A loop phenylalanine, with aspartates nearby, marks this site on a MoaD/ThiS family protein from a Clostridia bacterium. The binder is a nanobody. All structures and binding outcomes here are computed predictions, not assay results.

Target: MACFYYSLKTYSAEGSFNIEGKLVLPVQDITLEDFLKEISKKLGEDLNLVSADHGDHLILVNKMRVDWEREKKMLLFDGDQLVWIAPPFGG

Starting nanobody: QVQLQESGGGLVQAGGSLRLSCAASGNTSSIRGMGWYRQAPGKEREFVAGISPSRTAYADSVKGRFTISRDNAKNTVYLQMNSLKPEDTAVYYCAANLRGPPLPYWGQGTQVTVSS

Predicted starting complex, target first:
């Protein structure tokens, strides 16, 4: 069993919000794209599709910026943390 | 507590092959997985391949051409690069994911240059 952490952040004219959580999965490692699929199932939002379609989201793994399209196959391990940040409010 | 020593880089003609090695030393029992990243001039570093006890993973741009493998007895990870293209030209970095710290350990890098 491994524990993977996530933080989803958005900013808008109405303010900001942050959803934090963890997934305990029966694997020792998981690809970034599969981890987003698991988060998406839990939240009811397709984060993989949103990442692919918008390109403006900031994605950090263990405080390192990652490029979704080039690095979605990278491996995450027990204790790793994903931070997903929606694009900044315009203007 | 972990040291990574890369080797095997060099100059090779397009269509050729090259094998990179990354020897790990020190507290190697803390390593959960190892992999390769690369950085071309003027570009950001990108994931190439990763290996753990349970799986291998490859960037789409190298799948079918590159093979990652591990020799546990030597604590060494290899990247067999076949059908090399000029766009594979980059500094290749070995990385190790360790128990505890969230950041991977990085090697010094080895230059791979693919000429047309």
């Amino acid at each position: 069993m491994a524990c993977f952490y996530y933080s989803l952040k958005t900013y808008s004219a109405e303010g900001s919000f942050n959803i934090e959580g963890k997934l305990v999965l029966p694997v020792q490692d998981i690809t970034l794209e599969d981890f987003l699929k698991e988060i998406s199932k839990k939240l009811g939002e397709d984060l993989n599709l949103v990442s692919a379609d918008h390109g403006d989201h900031l994605i950090l793994v263990n405080k390192m910026r990652v490029d979704w399209e080039r690095e979605k196959k990278m491996l995450l391990f027990d204790g790793d943390q994903l931070v997903w940040i929606a694009p900044p409010f315009g203007g | 507590q972990v040291q990574l020593q890369e080797s095997g880089g060099g100059l090779v003609q397009a269509g050729g092959s090259l094998r990179l090695s990354c020897a790990a030393s020190g507290n190697t029992s803390s390593i959960r997985g190892m992999g390769w990243y690369r950085q071309a001039p003027g570009k950001e570093r990108e994931f190439v391949a990763g290996i753990s006890p349970s799986r291998t993973a490859y960037a789409d741009s190298v799948k079918g051409r590159f093979t990652i493998s591990r020799d546990n007895a030597k604590n060494t990870v290899y990247l067999q690069m076949n059908s090399l293209k000029p766009e594979d030209t980059a500094v290749y970095y070995c990385a190790a994911n360790l128990r505890g710290p969230p950041l991977p350990y990085w090697g010094q890098g080895t230059q791979v240059t693919v000429s047309s």

Numbering is sequential along each chain, not by an antibody scheme. Initially, binder Arg32, Ser52 and Asn97 surround target Phe77, CDR2 meets target Asp29 and Leu75, and CDR3 reaches target Asn62 and Met64. The framework rests against target Met64, Arg70, Glu71, Lys73 and Met74. Every mutation is made in the best nanobody so far, the incumbent.

## Mutant 1

Problem: Gly33 in CDR1 grazes target Phe77, and Ile51 in CDR2 grazes target Leu75. Is Gly33→Pro + Ile51→Trp predicted to bind more strongly?

Solution: No, it appears to bind more weakly, and no reliable pose emerges. Either larger residue might crowd the interface.

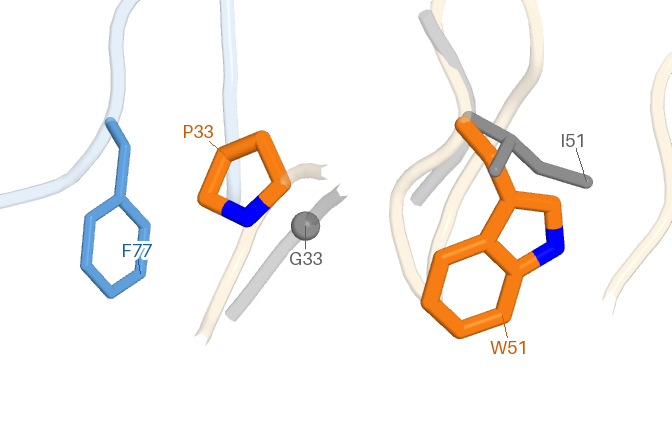
Gly33→Pro + Ile51→Trp near target Phe77, with old side chains gray, new ones orange and target residues blue. In every panel, a dashed line is a polar contact in that particular model; the discussion ignores those that don't recur across predictions.

## Mutant 2

Problem: Ile51 skims target Leu75, while Leu103 in CDR3 rests on target Asn62. Does Ile51→Phe + Leu103→Val bring stronger predicted binding than the incumbent's?

Solution: No, predicted binding weakens. The complex is too uncertain to blame either hydrophobic swap.

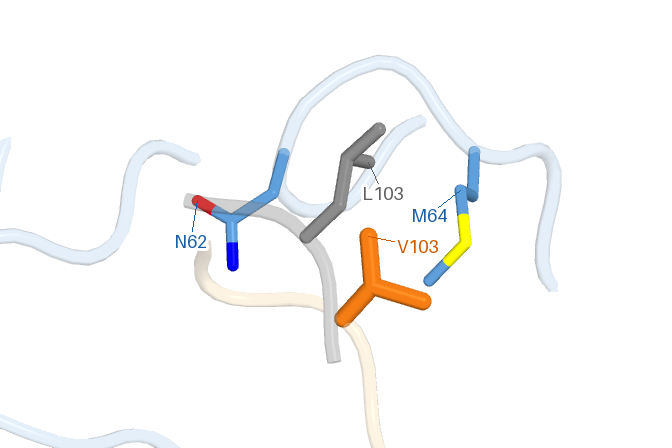
Leu103→Val beside target Asn62 and Met64.

## Mutant 3

Problem: Arg32 in CDR1 lies against target Phe77 and Asp78, hydrogen-bonding to the latter's backbone. How would Arg32→Gly change modelled engagement?

Solution: It weakens modelled engagement and leaves the pose unresolved. Removing the side chain probably forfeits useful packing and hydrogen bonding.

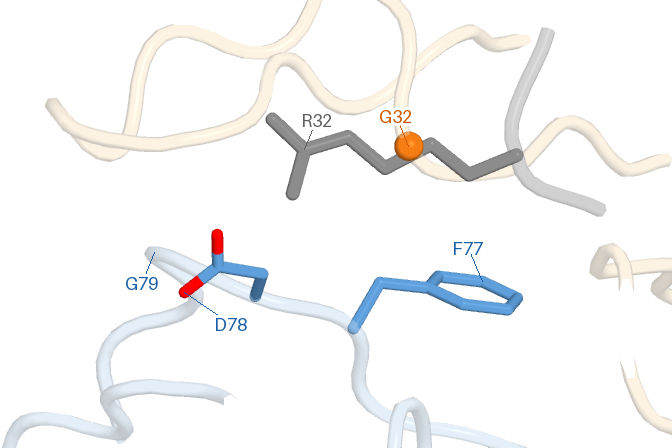
Arg32→Gly beside target Phe77, Asp78 and Gly79.

## Mutant 4

Problem: Gly33 only brushes target Phe77. Is Gly33→Tyr predicted to bind more strongly?

Solution: No, it appears weaker, with no dependable pose. There may be no room for a second ring.

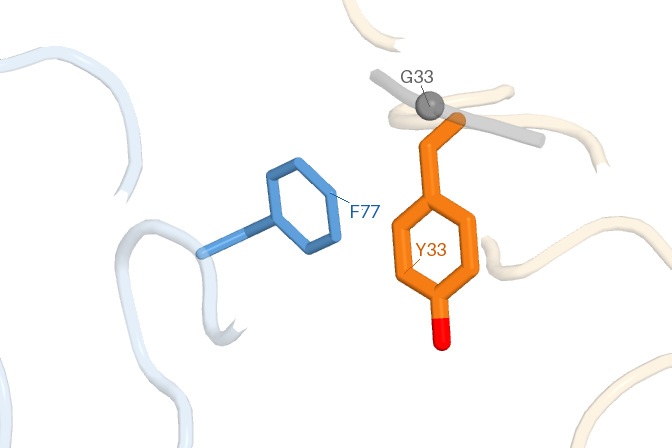
Gly33→Tyr near target Phe77.

## Mutant 5

Problem: Arg32 contacts target Phe77 and hydrogen-bonds to the target Asp78 backbone. Does Arg32→Gln bring stronger predicted binding?

Solution: Yes, far stronger binding is predicted, and this becomes the incumbent. Gln32 keeps both interactions, and binder Asn97 gains a hydrogen bond to target Asp80. A shorter, neutral hydrogen-bond donor apparently fits better, despite the nearby acids.

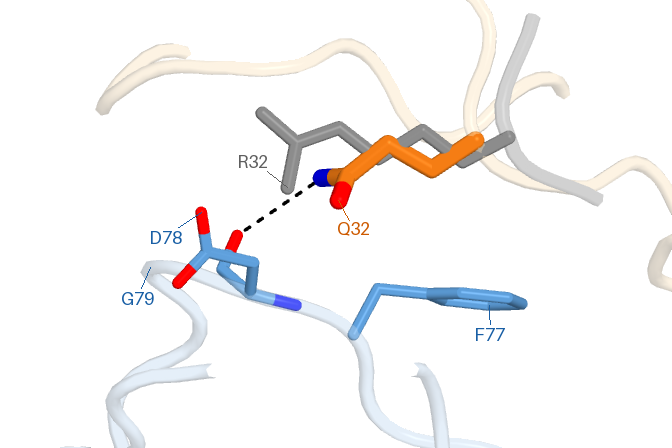
Arg32→Gln beside target Phe77, Asp78 and Gly79.

## Mutant 6

Problem: In CDR2, Ser54 hydrogen-bonds to target Asp29, Arg55 forms a salt bridge with it and touches target Leu75, and Tyr58 grazes target Lys73. How would Ser54→Phe + Arg55→Gln + Tyr58→Asp change modelled engagement?

Solution: It weakens modelled engagement. Gln55 hydrogen-bonds to target Asp29, but Phe54 merely leans on target Gln28 and Asp29. Binder Gln32 and Asn97 lose their hydrogen bonds, and binder Ser52 leaves target Phe77. Trading a hydroxyl for a ring beside a carboxylate may contribute.

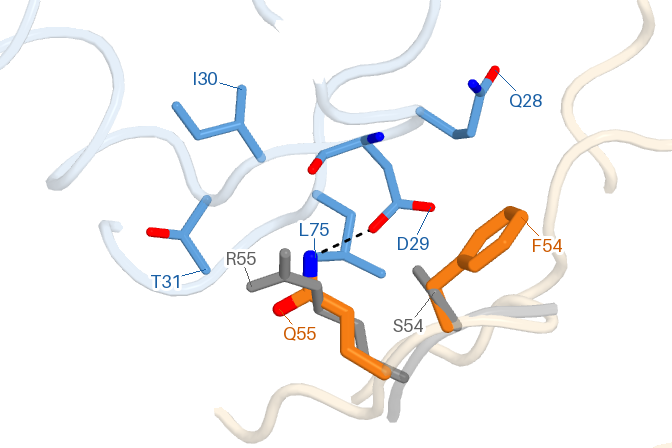
Ser54→Phe + Arg55→Gln near target Gln28, Asp29 and Leu75.

## Mutant 7

Problem: Arg55 pairs with target Asp29, Tyr58 skims target Lys73, and Pro104 in CDR3 currently has no steady contact. Is Arg55→Gln + Tyr58→Asp + Pro104→Ile predicted to bind more strongly?

Solution: Yes, it appears stronger, and all three mutations carry forward. Gln55 hydrogen-bonds to target Asp29 and rests on target Leu75, Asp58 grazes target Lys73, and Ile104 brushes target Asn62. Binder Asn97 loses its hydrogen bond, and binder Arg38 nears the like-charged target Arg70. Comparison with mutant 6 suggests that keeping Ser54, adding Ile104, or both make the difference.

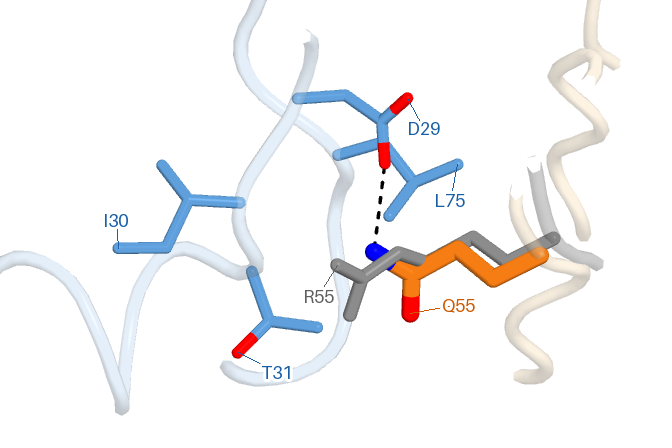
Arg55→Gln near target Asp29 and Leu75.

## Mutant 8

Problem: Neither Thr28 in CDR1 nor Gly100 in CDR3 steadily touches the target. Does Thr28→Ile + Gly100→Tyr bring stronger predicted binding?

Solution: Yes, predicted binding strengthens, giving a new incumbent. Neither new residue makes steady contact, so the effect may be indirect. In the binder's framework, Tyr37 now meets target Glu71, while Arg45 lies on target Met64 and hydrogen-bonds to the target Arg65 backbone. Target Arg70 loses both its closeness to binder Arg38 and a salt bridge with binder Glu46.

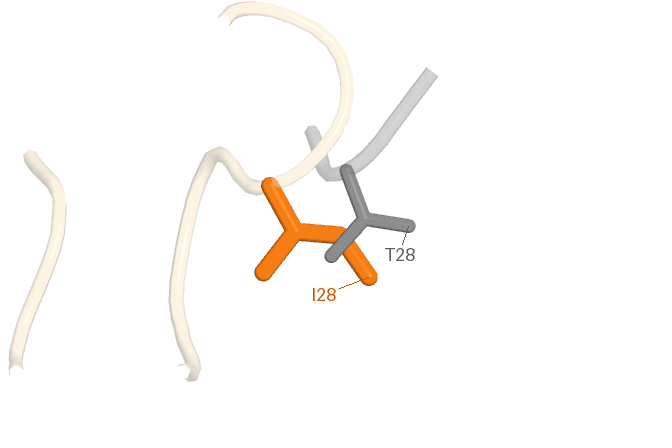
Thr28→Ile, with no target residue close enough to draw.

## Mutant 9

Problem: Gly33 grazes target Phe77, Ser54 hydrogen-bonds to target Asp29, and Asp58 skims target Lys73. How would Gly33→Arg + Ser54→Tyr + Asp58→Lys change modelled engagement?

Solution: It greatly weakens modelled engagement, leaving no trustworthy pose. Crowding, a lost hydrogen bond and repulsion between lysines are all possible causes.

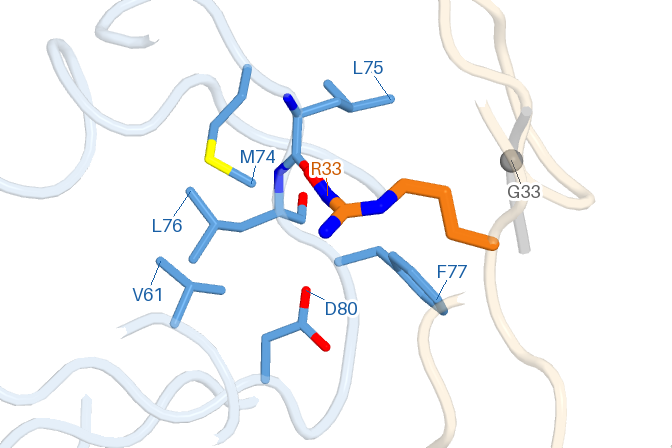
Gly33→Arg near target Leu75, Phe77 and Asp80.

## Mutant 10

Problem: Gln32 meets target Phe77 and the target Asp78 backbone, while the backbone of Pro102 in CDR3 hydrogen-bonds to target Asn62. Is Gln32→Phe + Pro102→Met predicted to bind more strongly?

Solution: No, it appears far weaker and cannot be placed reliably. Phenylalanine lacks glutamine's hydrogen-bonding amide, and methionine may loosen CDR3.

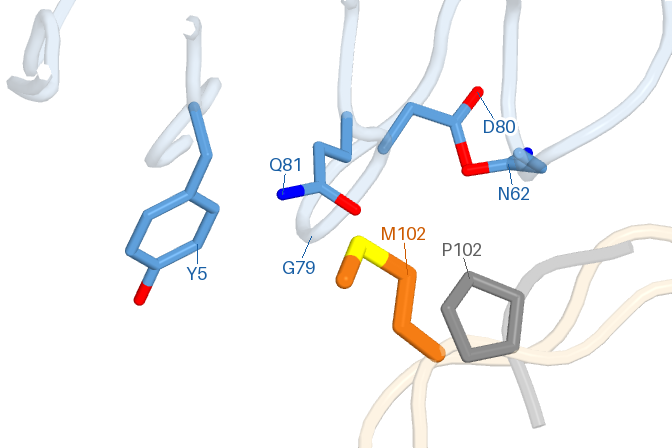
Pro102→Met near target Asn62, Gly79 and Asp80.

## Mutant 11

Problem: Gly33 lies just within reach of target Phe77. Does Gly33→Ala bring stronger predicted binding?

Solution: No, predicted binding weakens sharply, and no clear pose remains. One methyl group suffices, suggesting very tight space or a backbone shape that needs glycine.

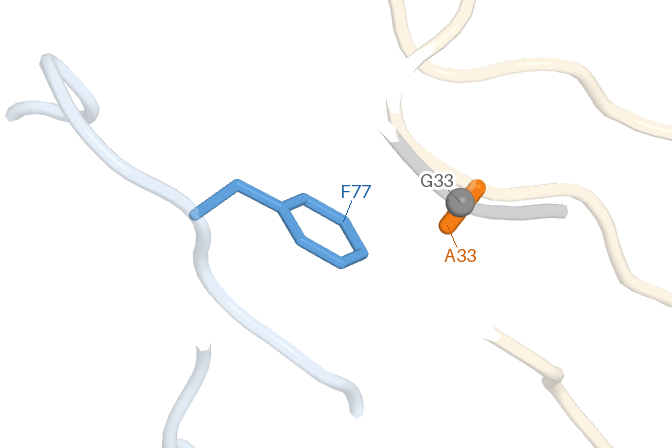
Gly33→Ala near target Phe77.

## Mutant 12

Problem: Ile51 makes only glancing contact with target Leu75. How would Ile51→Gln change modelled engagement?

Solution: It leaves modelled engagement about unchanged, so the incumbent stays. Gln51 just brushes target Leu75 and Phe77, suggesting that this position contributes little directly.

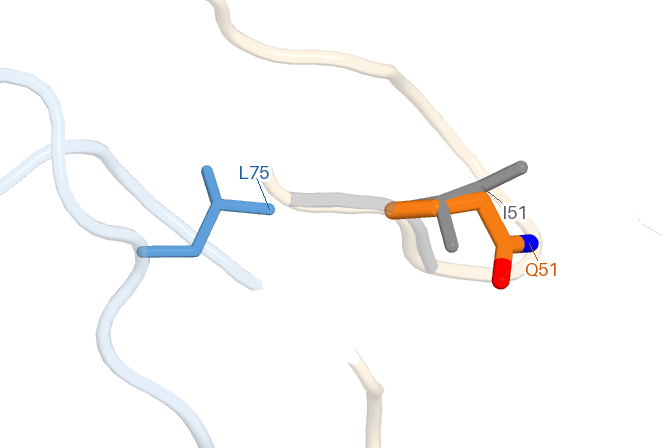
Ile51→Gln near target Leu75.

## Mutant 13

Problem: Ser54 hydrogen-bonds to target Asp29, Arg99 in CDR3 forms a salt bridge with target Asp78, and Pro102 bonds through its backbone to target Asn62. Is Ser54→Ile + Arg99→Gln + Pro102→Gly predicted to bind more strongly?

Solution: No, it appears far weaker. Ile54 only rests against target Asp29, Gln99 and Gly102 make no steady contact, and binder Tyr37 and Arg45 lose their gains from mutant 8. The combined polar losses probably matter.

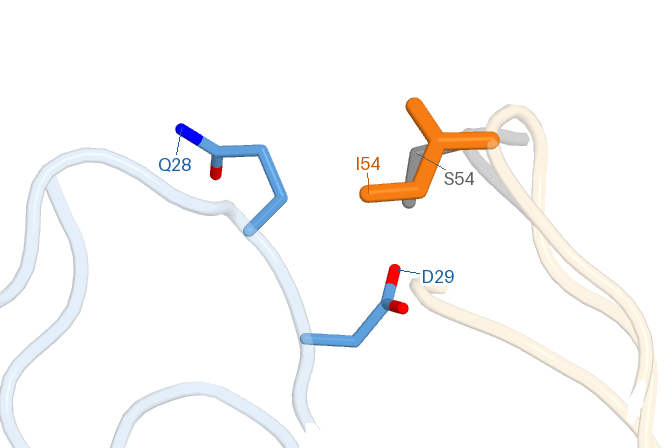
Ser54→Ile beside target Gln28 and Asp29.

## Mutant 14

Problem: Gly33 grazes target Phe77, Asn97 in CDR3 lies against that ring, and Ile104 now rests on target Met64. Does Gly33→Met + Asn97→Tyr + Ile104→Trp bring stronger predicted binding?

Solution: No, predicted binding weakens greatly, with no credible pose. Losing Gly33 could suffice, so the other mutations cannot be judged.

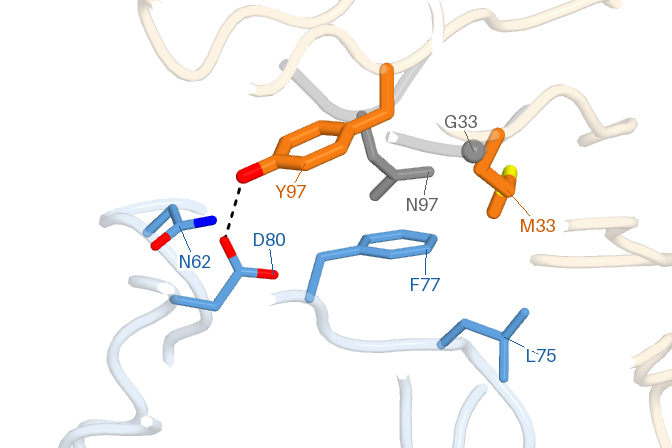
Gly33→Met + Asn97→Tyr near target Asn62, Leu75, Phe77 and Asp80.

## Mutant 15

Problem: Gln32 contacts target Phe77 and Asp78, Pro102 bonds to target Asn62, and Ile104 touches target Met64. How would Gln32→Lys + Pro102→Thr + Ile104→Pro change modelled engagement?

Solution: It weakens modelled engagement severely. Lys32 preserves glutamine's contacts, but Thr102 loses the backbone bond and Pro104 has no steady partner. Binder Tyr37 and Arg45 also lose contacts, although binder Phe47 and Leu103 gain some. The CDR3 changes seem the likelier cause, but neither is isolated.

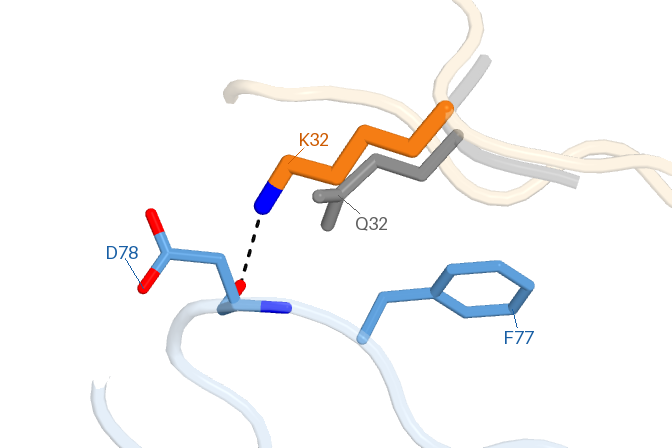
Gln32→Lys beside target Phe77 and Asp78.

## Mutant 16

Problem: Gln32 touches target Phe77 and bonds to the target Asp78 backbone, while Ile51 and Asp58 skim target Leu75 and Lys73, respectively. Is Gln32→Tyr + Ile51→His + Asp58→Pro predicted to bind more strongly?

Solution: No, it appears far weaker. Tyr32 still touches target Phe77 but hydrogen-bonds to target Asp29 instead, while His51 and Pro58 remain marginal. Framework contacts shift from binder Tyr37 and Arg45 toward Glu44 and Glu46, perhaps reflecting a poorer fit.

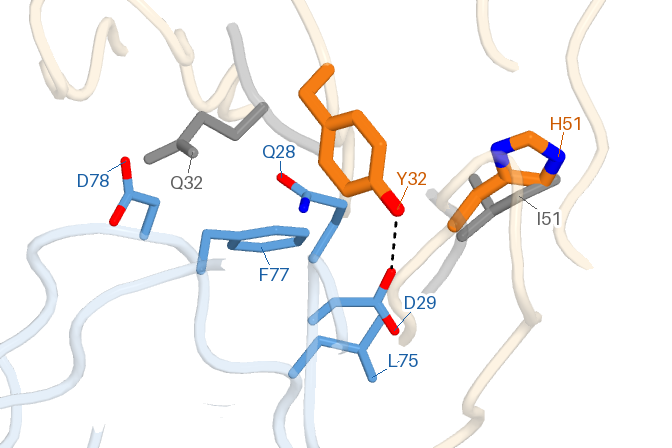
Gln32→Tyr + Ile51→His near target Asp29, Leu75, Phe77 and Asp78.

## Mutant 17

Problem: Ser52 in CDR2 hydrogen-bonds to target Asp29 and touches target Phe77, and Pro102 bonds to target Asn62. Does Ser52→Lys + Pro102→Asn bring stronger predicted binding?

Solution: No, predicted binding falls steeply, and the pose is uncertain. Lysine may be too long for serine's niche, or CDR3 may need proline's stiffness.

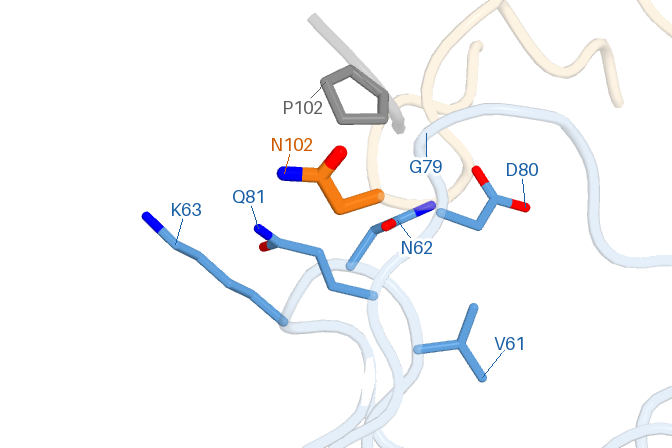
Pro102→Asn, laid onto the incumbent's pose, near target Asn62, Gly79 and Asp80.

## What the target wants

The best design is mutant 8, predicted to bind far more strongly than the start. It carries Thr28→Ile + Arg32→Gln + Arg55→Gln + Tyr58→Asp + Gly100→Tyr + Pro104→Ile.

Final nanobody: QVQLQESGGGLVQAGGSLRLSCAASGNISSIQGMGWYRQAPGKEREFVAGISPSQTADADSVKGRFTISRDNAKNTVYLQMNSLKPEDTAVYYCAANLRYPPLIYWGQGTQVTVSS

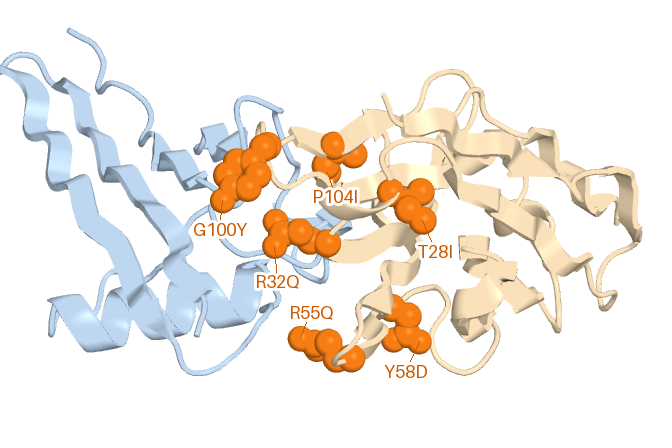
The final complex, with the target pale blue, the binder pale orange and side chains that differ from the start as orange spheres.

Around target Phe77, the predictions favor modest, neutral binder residues: Gln32, Gly33, Ser52 and Asn97. Gln32, which also hydrogen-bonds to the target Asp78 backbone, is the only gain traced to a single mutation. At target Asp29 they favor hydrogen-bond donors, namely binder Ser52, Ser54 and Gln55, with no salt bridge required.

The favored design also pairs binder Arg99 with target Asp78 and the binder Pro102 backbone with target Asn62. Binder Arg45 and the hydrophobic Ile104 and Trp106 cover target Met64, while binder Tyr37 and Glu44 through Phe47 hold the region around target Arg70 and Glu71. These roles are inferred from contacts rather than tested singly.

The predictions argue most clearly against replacing binder Gly33 or removing the side chain at position 32. Less certainly, because those mutations come in combinations, they disfavor aromatics at binder position 32, bulky replacements for the CDR2 serines, and the loss of Pro102.